# Substitutions in a minibinder against a Fomitopsidaceae MYND-type domain protein

The binder covers a largely nonpolar face of a target helix rich in methionine and alanine, along with neighbouring strand and loop residues that bring charges to the rim of the site. The target is a MYND-type domain-containing protein from Fomitopsidaceae, possibly just one domain of it, and the 73-residue minibinder meets it mainly through side chains on its strands. All structures and outcomes here are computed predictions, untested by experiment.

Target sequence: MGYCSKECQRADWKEHKPNCRGAQTGVPAPSRNPVIKVAERMAQDPEIMCHIDGILIHTLDLFNHPENADKYAVAIAAHIEWTDVSAARERMMAMAAGREPPPLPKKVPKLFQISKTAPIENKSVPEGLDKNREEQRRLLQERGYMNGASEQPEYLVRAFLVPENKSLSTFYFTRYINQAMLDETKTWTKYTDGGMTKTNEPADVEYLIEMFDLRALQDPEFNKILTIMVPPNER

Starting binder sequence: MTDEIRELVGDEVAEQIQELWEKTEGRLYYFWKRDGTNVFFLFVADKKTGDATVYQWDADTDTTKIYRFKLPV

In silico complex, binder last:
């Protein structure tokens, strides 16, 4: 595991009270879909959501086009992946040898992974996402944000997370992003050697998604939050 | 790898299998999962006979397909 945590360790993000758990989430929807269950759980973790904020900022290119926060929402396609496949491998080896295959475990660990993100024009935004943003605005205003007193612009970015496997479930959320966060994320560059060596190449959405997925696999604290025990056939 | 195998497993996997096959003296076992699915594969080939088999297991439906091939030896 390299230095992807350093991009998320910039102090300004952890000191921004508007993104604390109570201010960032709307009313949680009940969830039966495991991707949505993990999404709801990860939304409560500030460090994971710091990664998500960076992905949102880059998906909308907010540092060059701040108007995109109002023109688009961000769709996040995600899935769960069977990452420790040793049980499957042993079962198939037994079948190939003509032996009775061992029974599969009733539940296996699967890991939340981001597949892709895309900006979505307002006409295609799911109904209810604007309600989620207005509720978030209300909560923030009660805490002294989004009230017009700031010298710097403040943004509410609409996002919705969709399981890739054609579920009808959706997890809506809204993120508070200010100019300091935009200025910080503009400085992010790619790392090599699994995050050990900084380069001068600017980060992009595809790189940030890759780093999120890699950290989900390799960082024990992220892995714990992003892993769900589900039947082997659960997608 | 033969065209039949390549069509079944895709070019990338076929290249990986071919590289290992060239180094194999006995039997080759190569396991993989199709990304984004619960479909698993096991390629088994015997250098002595040229017999090759692909086991395809769909864990969602618990169904297995078996494909048999002959490799030049």
């Amino acid at each position: 595991m390299g230095y992807c945590s350093k991009e998320c360790q910039r102090a300004d993000w952890k000191e921004h009270k508007p993104n604390c758990r109570g201010a960032q989430t709307g009313v949680p929807a009940p969830s039966r879909n495991p991707v949505i269950k993990v999404a709801e759980r990860m939304a409560q973790d500030p460090e994971i959501m710091c990664h998500i904020d960076g992905i949102l900022i880059h998906t909308l290119d907010l540092f060059n086009h701040p108007e995109n926060a109002d023109k688009y929402a961000v769709a996040i396609a995600a899935h769960i992946e069977w990452t420790d496949v040793s049980a499957a491998r042993e079962r198939m080896m037994a079948m190939a040898a003509g032996r009775e295959p061992p029974p599969l475990p009733k539940k296996v660990p699967k890991l939340f992974q981001i597949s892709k993100t895309a900006p979505i024009e307002n006409k295609s935004v799911p109904e209810g996402l604007d309600k989620n943003r207005e509720e978030q605005r209300r909560l923030l205003q009660e805490r002294g944000y989004m009230n017009g007193a700031s010298e710097q612009p403040e943004y509410l970015v609409r996002a919705f997370l969709v399981p890739e496997n054609k579920s009808l479930s959706t997890f809506y959320f809204t993120r508070y992003i200010n100019q300091a966060m935009l200025d910080e994320t503009k400085t992010w560059t790619k790392y090599t050697d699994g995050g050990m060596t900084k380069t001068n190449e600017p980060a992009d959405v595809e790189y940030l998604i890759e780093m999120f997925d890699l950290r989900a696999l390799q960082d024990p604290e992220f892995n714990k939050i992003l892993t769900i025990m589900v039947p082997p056939n659960e997608r | 790898m033969t065209d039949e195998i390549r069509e079944l497993v895709g070019d990338e996997v076929a290249e990986q299998i071919q590289e290992l096959w060239e180094k194999t003296e006995g039997r080759l076992y190569y396991f993989w999962k199709r990304d984004g699915t619960n479909v698993f594969f096991l390629f088994v080939a015997d250098k002595k006979t040229g017999d090759a088999t692909v086991y395809q297991w769909d864990a969602d439906t618990d169904t297995t397909k078996i494909y048999r091939f002959k490799l030049p030896v």

At the start, binder residues Y29, F31, F40, L42, Y55 and W57 lie against the target surface running from W82 to A96. Binder K33, D60 and D62 form salt bridges with target E81, R235 and R91, respectively. Each candidate is made from the working design, meaning the best design so far, and is compared with it.

1. L42W puts a bulky indole on the binder's second strand, where leucine rests against target M92 and M93. Once this substitution is made, the binder is predicted to hold the target far more loosely. No reliable bound arrangement emerges, so the tryptophan's contacts are unknown. A likely explanation is that the ring is too large for the space against the helix. L42 stays.

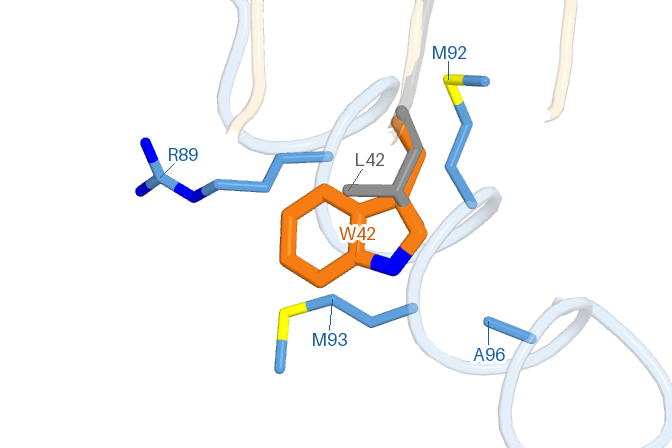
L42W near target R89, M92, M93 and A96, with the old side chain in gray, the new one in orange and target residues in blue. Here and below, any dashes link polar atoms that lie close in one sampled model; the description keeps to bonds found in a majority of the models.

2. T64D adds a negative charge on the binder's fourth strand, where threonine only grazes target M95. With T64D, the binder is expected to bind about as tightly as before. The aspartate sits more closely against M95, while binder D60 loses its salt bridge to target R235. These changes may offset each other, or both may be minor. The substitution is not kept.

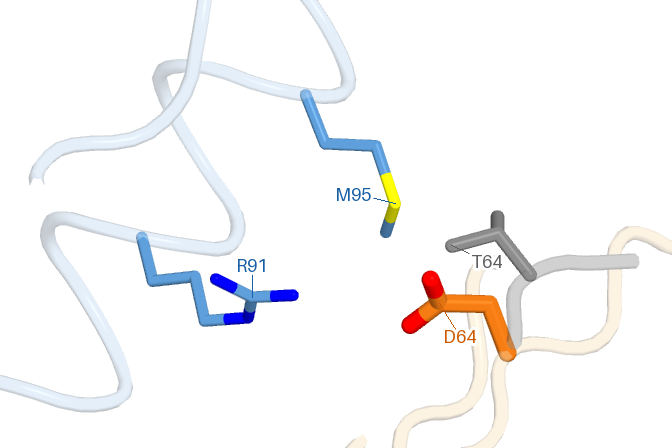
T64D shown with target R91 and M95.

3. Y29I replaces a tyrosine on the binder's first strand that lies against target M93. Probably, it leaves predicted binding about as tight as it was. Isoleucine also reaches M93, which suggests that this contact needs neither an aromatic ring nor a hydroxyl. The working design keeps Y29.

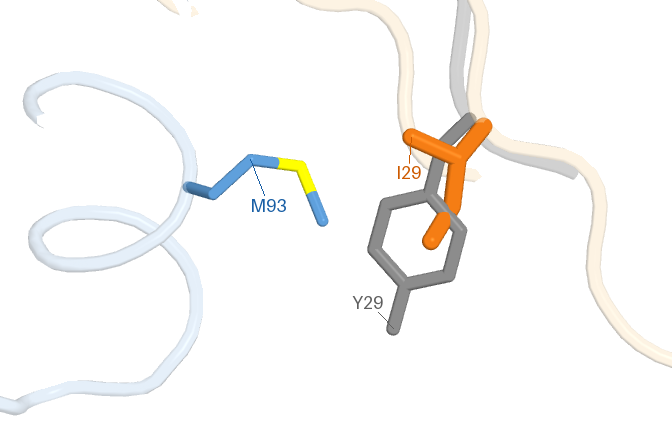
Y29I beside target M93.

4. D60Q removes the charge from a binder loop residue that rests on target R235 and forms a salt bridge with it. The prediction is that it makes the binder bind much the same. Glutamine stays against R235 without the ionic pairing. The bridge may be worth little, as is common where water competes for charged groups. D60 remains.

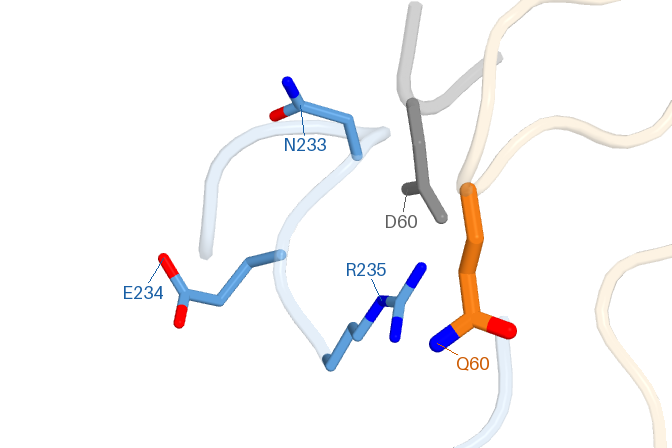
D60Q with target N233, E234 and R235.

5. Y29L returns to the binder tyrosine that contacts target M93, this time with leucine. For this candidate, we'd expect binding on par with the working design's. Leucine preserves the M93 contact. Elsewhere, binder G36 gains a backbone hydrogen bond to target E81 and binder T64 settles against target M95, but these additions bring no evident benefit. The candidate is set aside.

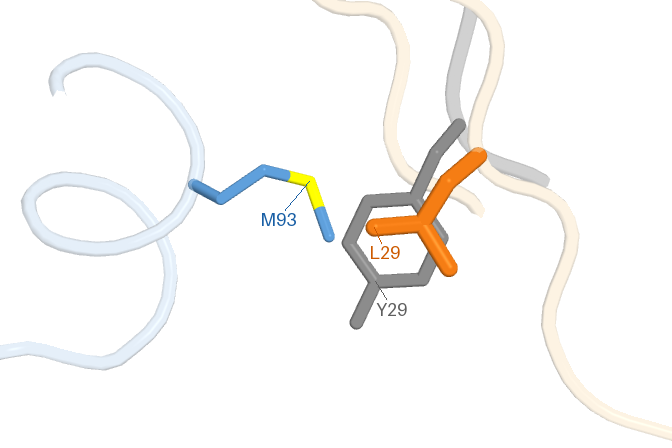
Y29L next to target M93.

6. D60S puts a short, neutral side chain in place of the binder aspartate paired with target R235. As modeled, it appears to leave binding essentially unaffected. Serine makes only glancing contact with target N233 and R235. Since both the salt bridge and the close packing can go, this loop position probably contributes little. The working design is unchanged.

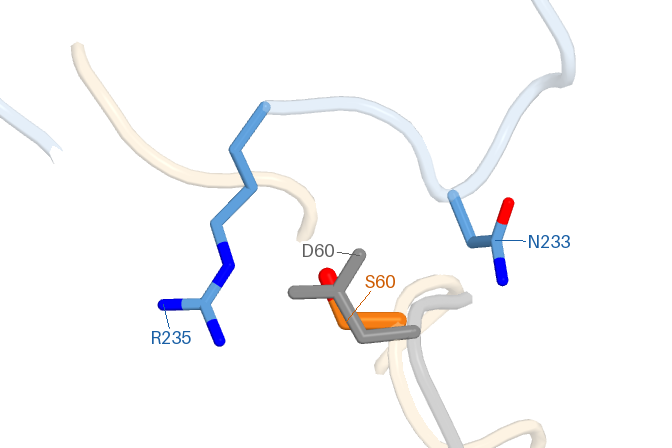
D60S shown with target N233 and R235.

7. G36D adds an acidic side chain to a binder loop where glycine just brushes target E81. Once the aspartate is in place, the binder is predicted to bind much as before. The new carboxylate lies near that of E81, where repulsion would be expected. The contacts do not explain the lack of a penalty, though solvent may screen the charges. G36 is retained.

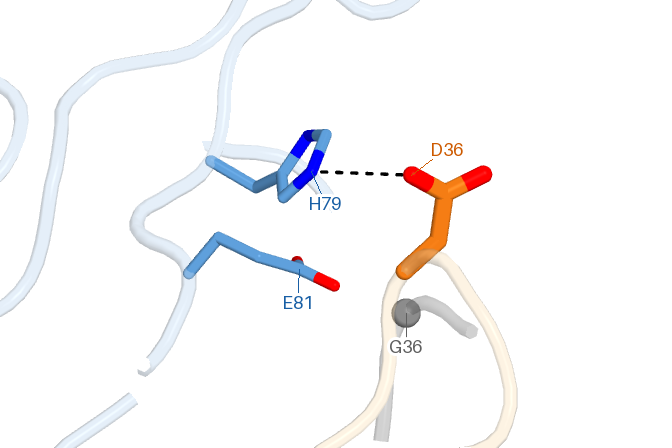
G36D near target H79 and E81.

8. Y55I changes a tyrosine on the binder's third strand that sits against target A96. With Y55I, binding is expected to be about equally tight. Isoleucine contacts target M92 and M95 as well as A96. Binder F40 also reaches M92, and binder G36 gains a backbone hydrogen bond to target E81. The wider contact may only make up for the loss of the broad ring. Y55 stays.

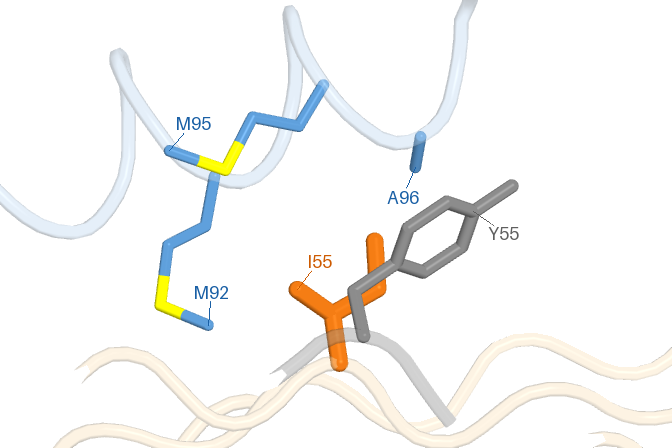
Y55I with target M92, M95 and A96.

9. Q56E turns an amide into an acid on the binder's third strand, at a residue in marginal contact with target M92. This probably leaves computed binding about where it was. Glutamate is just as peripheral, so its charge seems to have no target partner to act on. The substitution is not carried forward.

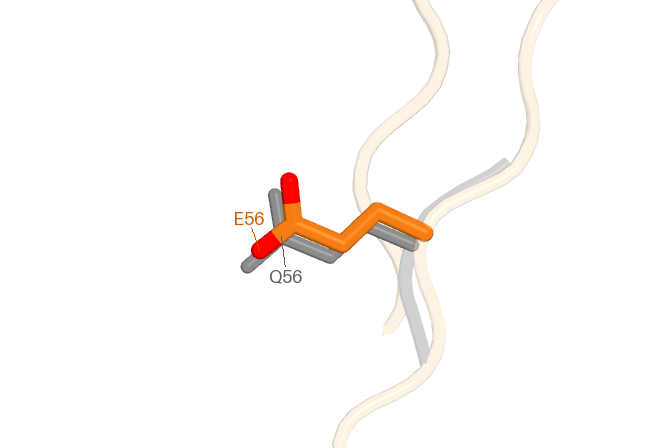
Q56E, with no target residue near enough to be drawn.

10. V44I slightly enlarges a side chain on the binder's second strand that scarcely reaches target A96. By prediction, it makes no real difference to binding. Isoleucine still only skims A96, and binder D60 no longer packs closely with target R235. The added carbon apparently buries little new surface. V44 remains.

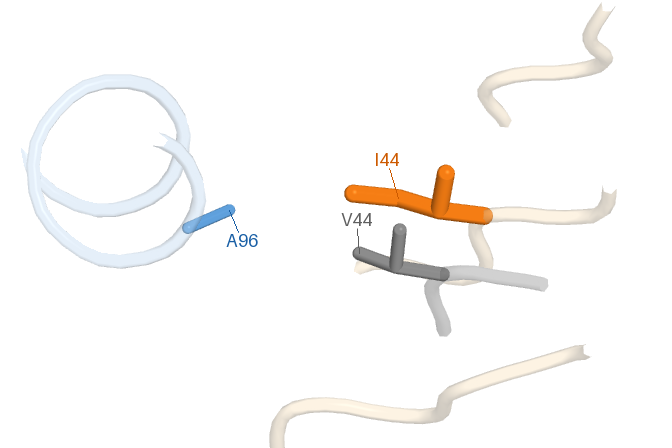
V44I beside target A96.

11. L42K places a flexible, positively charged side chain where the binder's leucine meets target M92 and M93. For this variant, we'd expect binding to be far weaker than the working design's. The binder cannot be placed on the target with confidence. Burying a charge against methionines is probably costly, and together with L42W this suggests a position sensitive to both size and polarity. The starting sequence is still the working design.

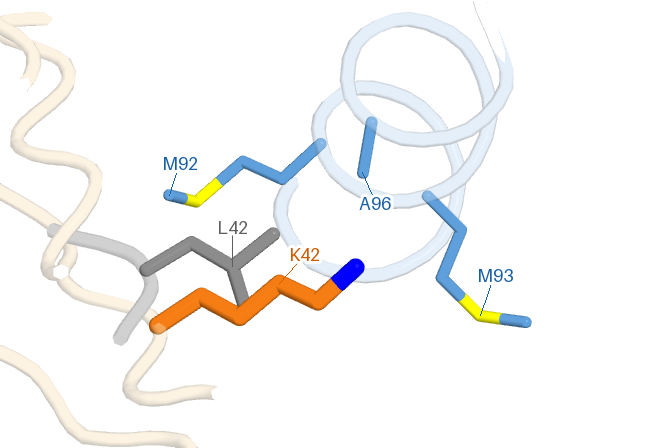
L42K shown with target M92, M93 and A96.

12. N38D gives a negative charge to a binder loop residue that lightly touches target W82, K110 and the stretch from P232 to R235. The modeled substitution appears to enhance binding. Aspartate forms a salt bridge with target K110, accepts a hydrogen bond from the backbone of target W82, and nestles against E81 and W82. Binder G36 also gains its backbone hydrogen bond to target E81.

Aspartate is nearly the same shape as asparagine, so the gain probably comes from a carboxylate that suits both the lysine and the backbone NH. The G36 bond is a less likely cause, because it also appears with Y29L and Y55I without benefit. N38D joins the working design.

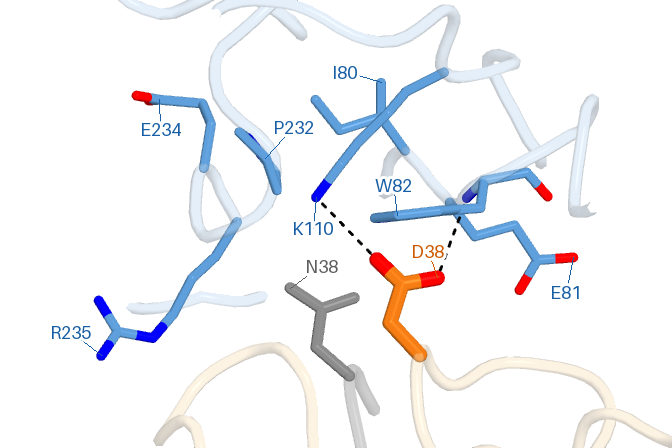
N38D among target residues including E81, W82, K110 and R235.

13. Q56E is now made in the design carrying D38, where binder Q56 still only grazes target M92. Once it is introduced, the binder is predicted to bind about as it did. Glutamate keeps the same faint contact, suggesting that the altered loop gives this position no new role. The working design keeps Q56.

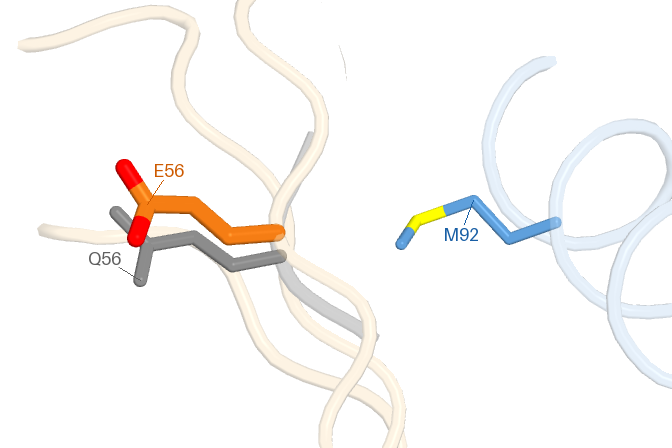
Q56E near target M92.

14. T64S removes a methyl group from binder T64, which in the current working design lies snugly against target M95. With T64S, the binder is expected to bind roughly as tightly. Serine retains only a slight touch on M95. As neither closer contact with T64D nor looser contact here shifts the outcome, this interaction seems minor. T64 stays.

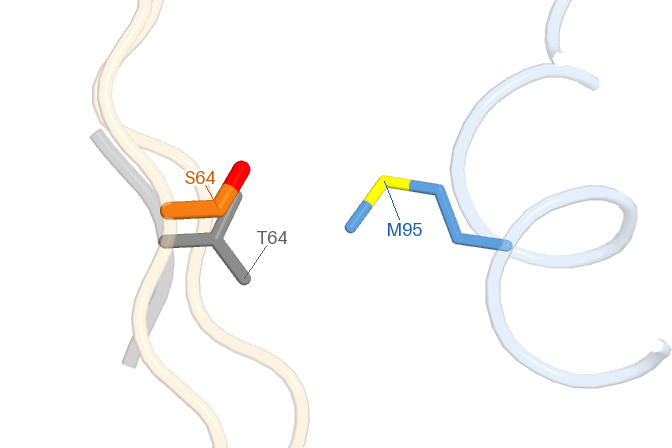
T64S beside target M95.

15. F40M exchanges a rigid ring for a flexible thioether on the binder's second strand, where phenylalanine contacts target W82, V85 and A88. The prediction is that F40M probably leaves the binder binding more tightly. Methionine keeps those partners and extends to target M92. Binder K33 regains the contact with target V85 that it has in the starting design, while target R91 loses both its packing with binder W57 and its salt bridge to binder D62.

The flexible chain may follow the helix surface better than the ring does. Reaching M92 is unlikely to be the whole reason, since F40 does so in the Y55I candidate without a gain. F40M is carried forward.

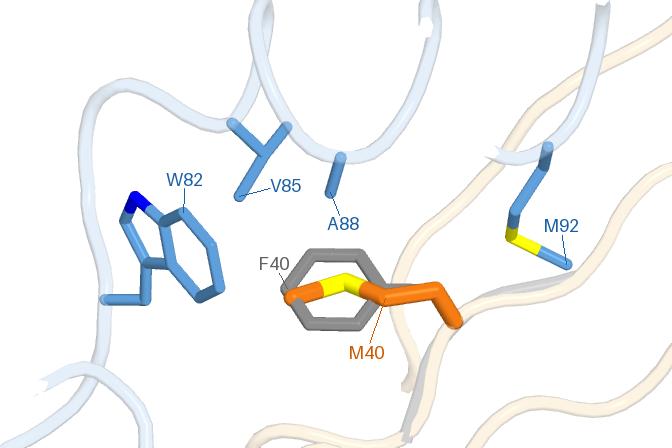
F40M with target W82, V85, A88 and M92.

The best design overall carries N38D and F40M. It is predicted to bind far better than the starting design, and its interface is modeled with confidence.

Final binder sequence: MTDEIRELVGDEVAEQIQELWEKTEGRLYYFWKRDGTDVMFLFVADKKTGDATVYQWDADTDTTKIYRFKLPV

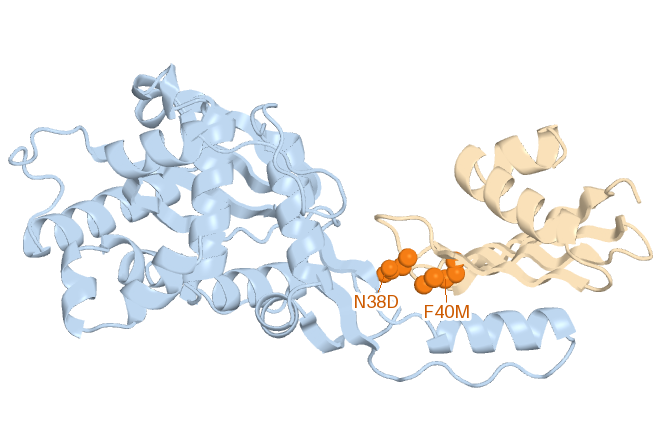
The whole final complex, with the target in pale blue, the binder in pale orange and the side chains introduced by N38D and F40M as orange spheres.

## What this target wants from a binder

The predictions favor well-fitted nonpolar side chains over target W82, V85, A88, M92 and M93. At binder position 42 they favor leucine, with a bulky tryptophan or a charged lysine to be avoided, and at position 40 they prefer methionine to phenylalanine. Binder F31 covers target V85, A88, R89 and M92, and binder W57 covers target W82, A88, M92 and L104. These aromatics appear to complete the core, though neither is varied here.

At the polar rim, the predictions favor aspartate at binder position 38, where it can engage both target K110 and the backbone of target W82. Nearby, target E81 forms a salt bridge with binder K33, which is also not varied, and a hydrogen bond with the backbone of binder G36. Other salt bridges look dispensable: the one to target R235 can go without evident cost, and the one to target R91 is absent from the best design.

Binder positions 29, 36, 44, 55, 56, 60 and 64 tolerate the substitutions tried but gain nothing clear from them, even when extra contacts appear. The predictions therefore favor keeping L42, M40 and D38 over simply adding contacts around the edge.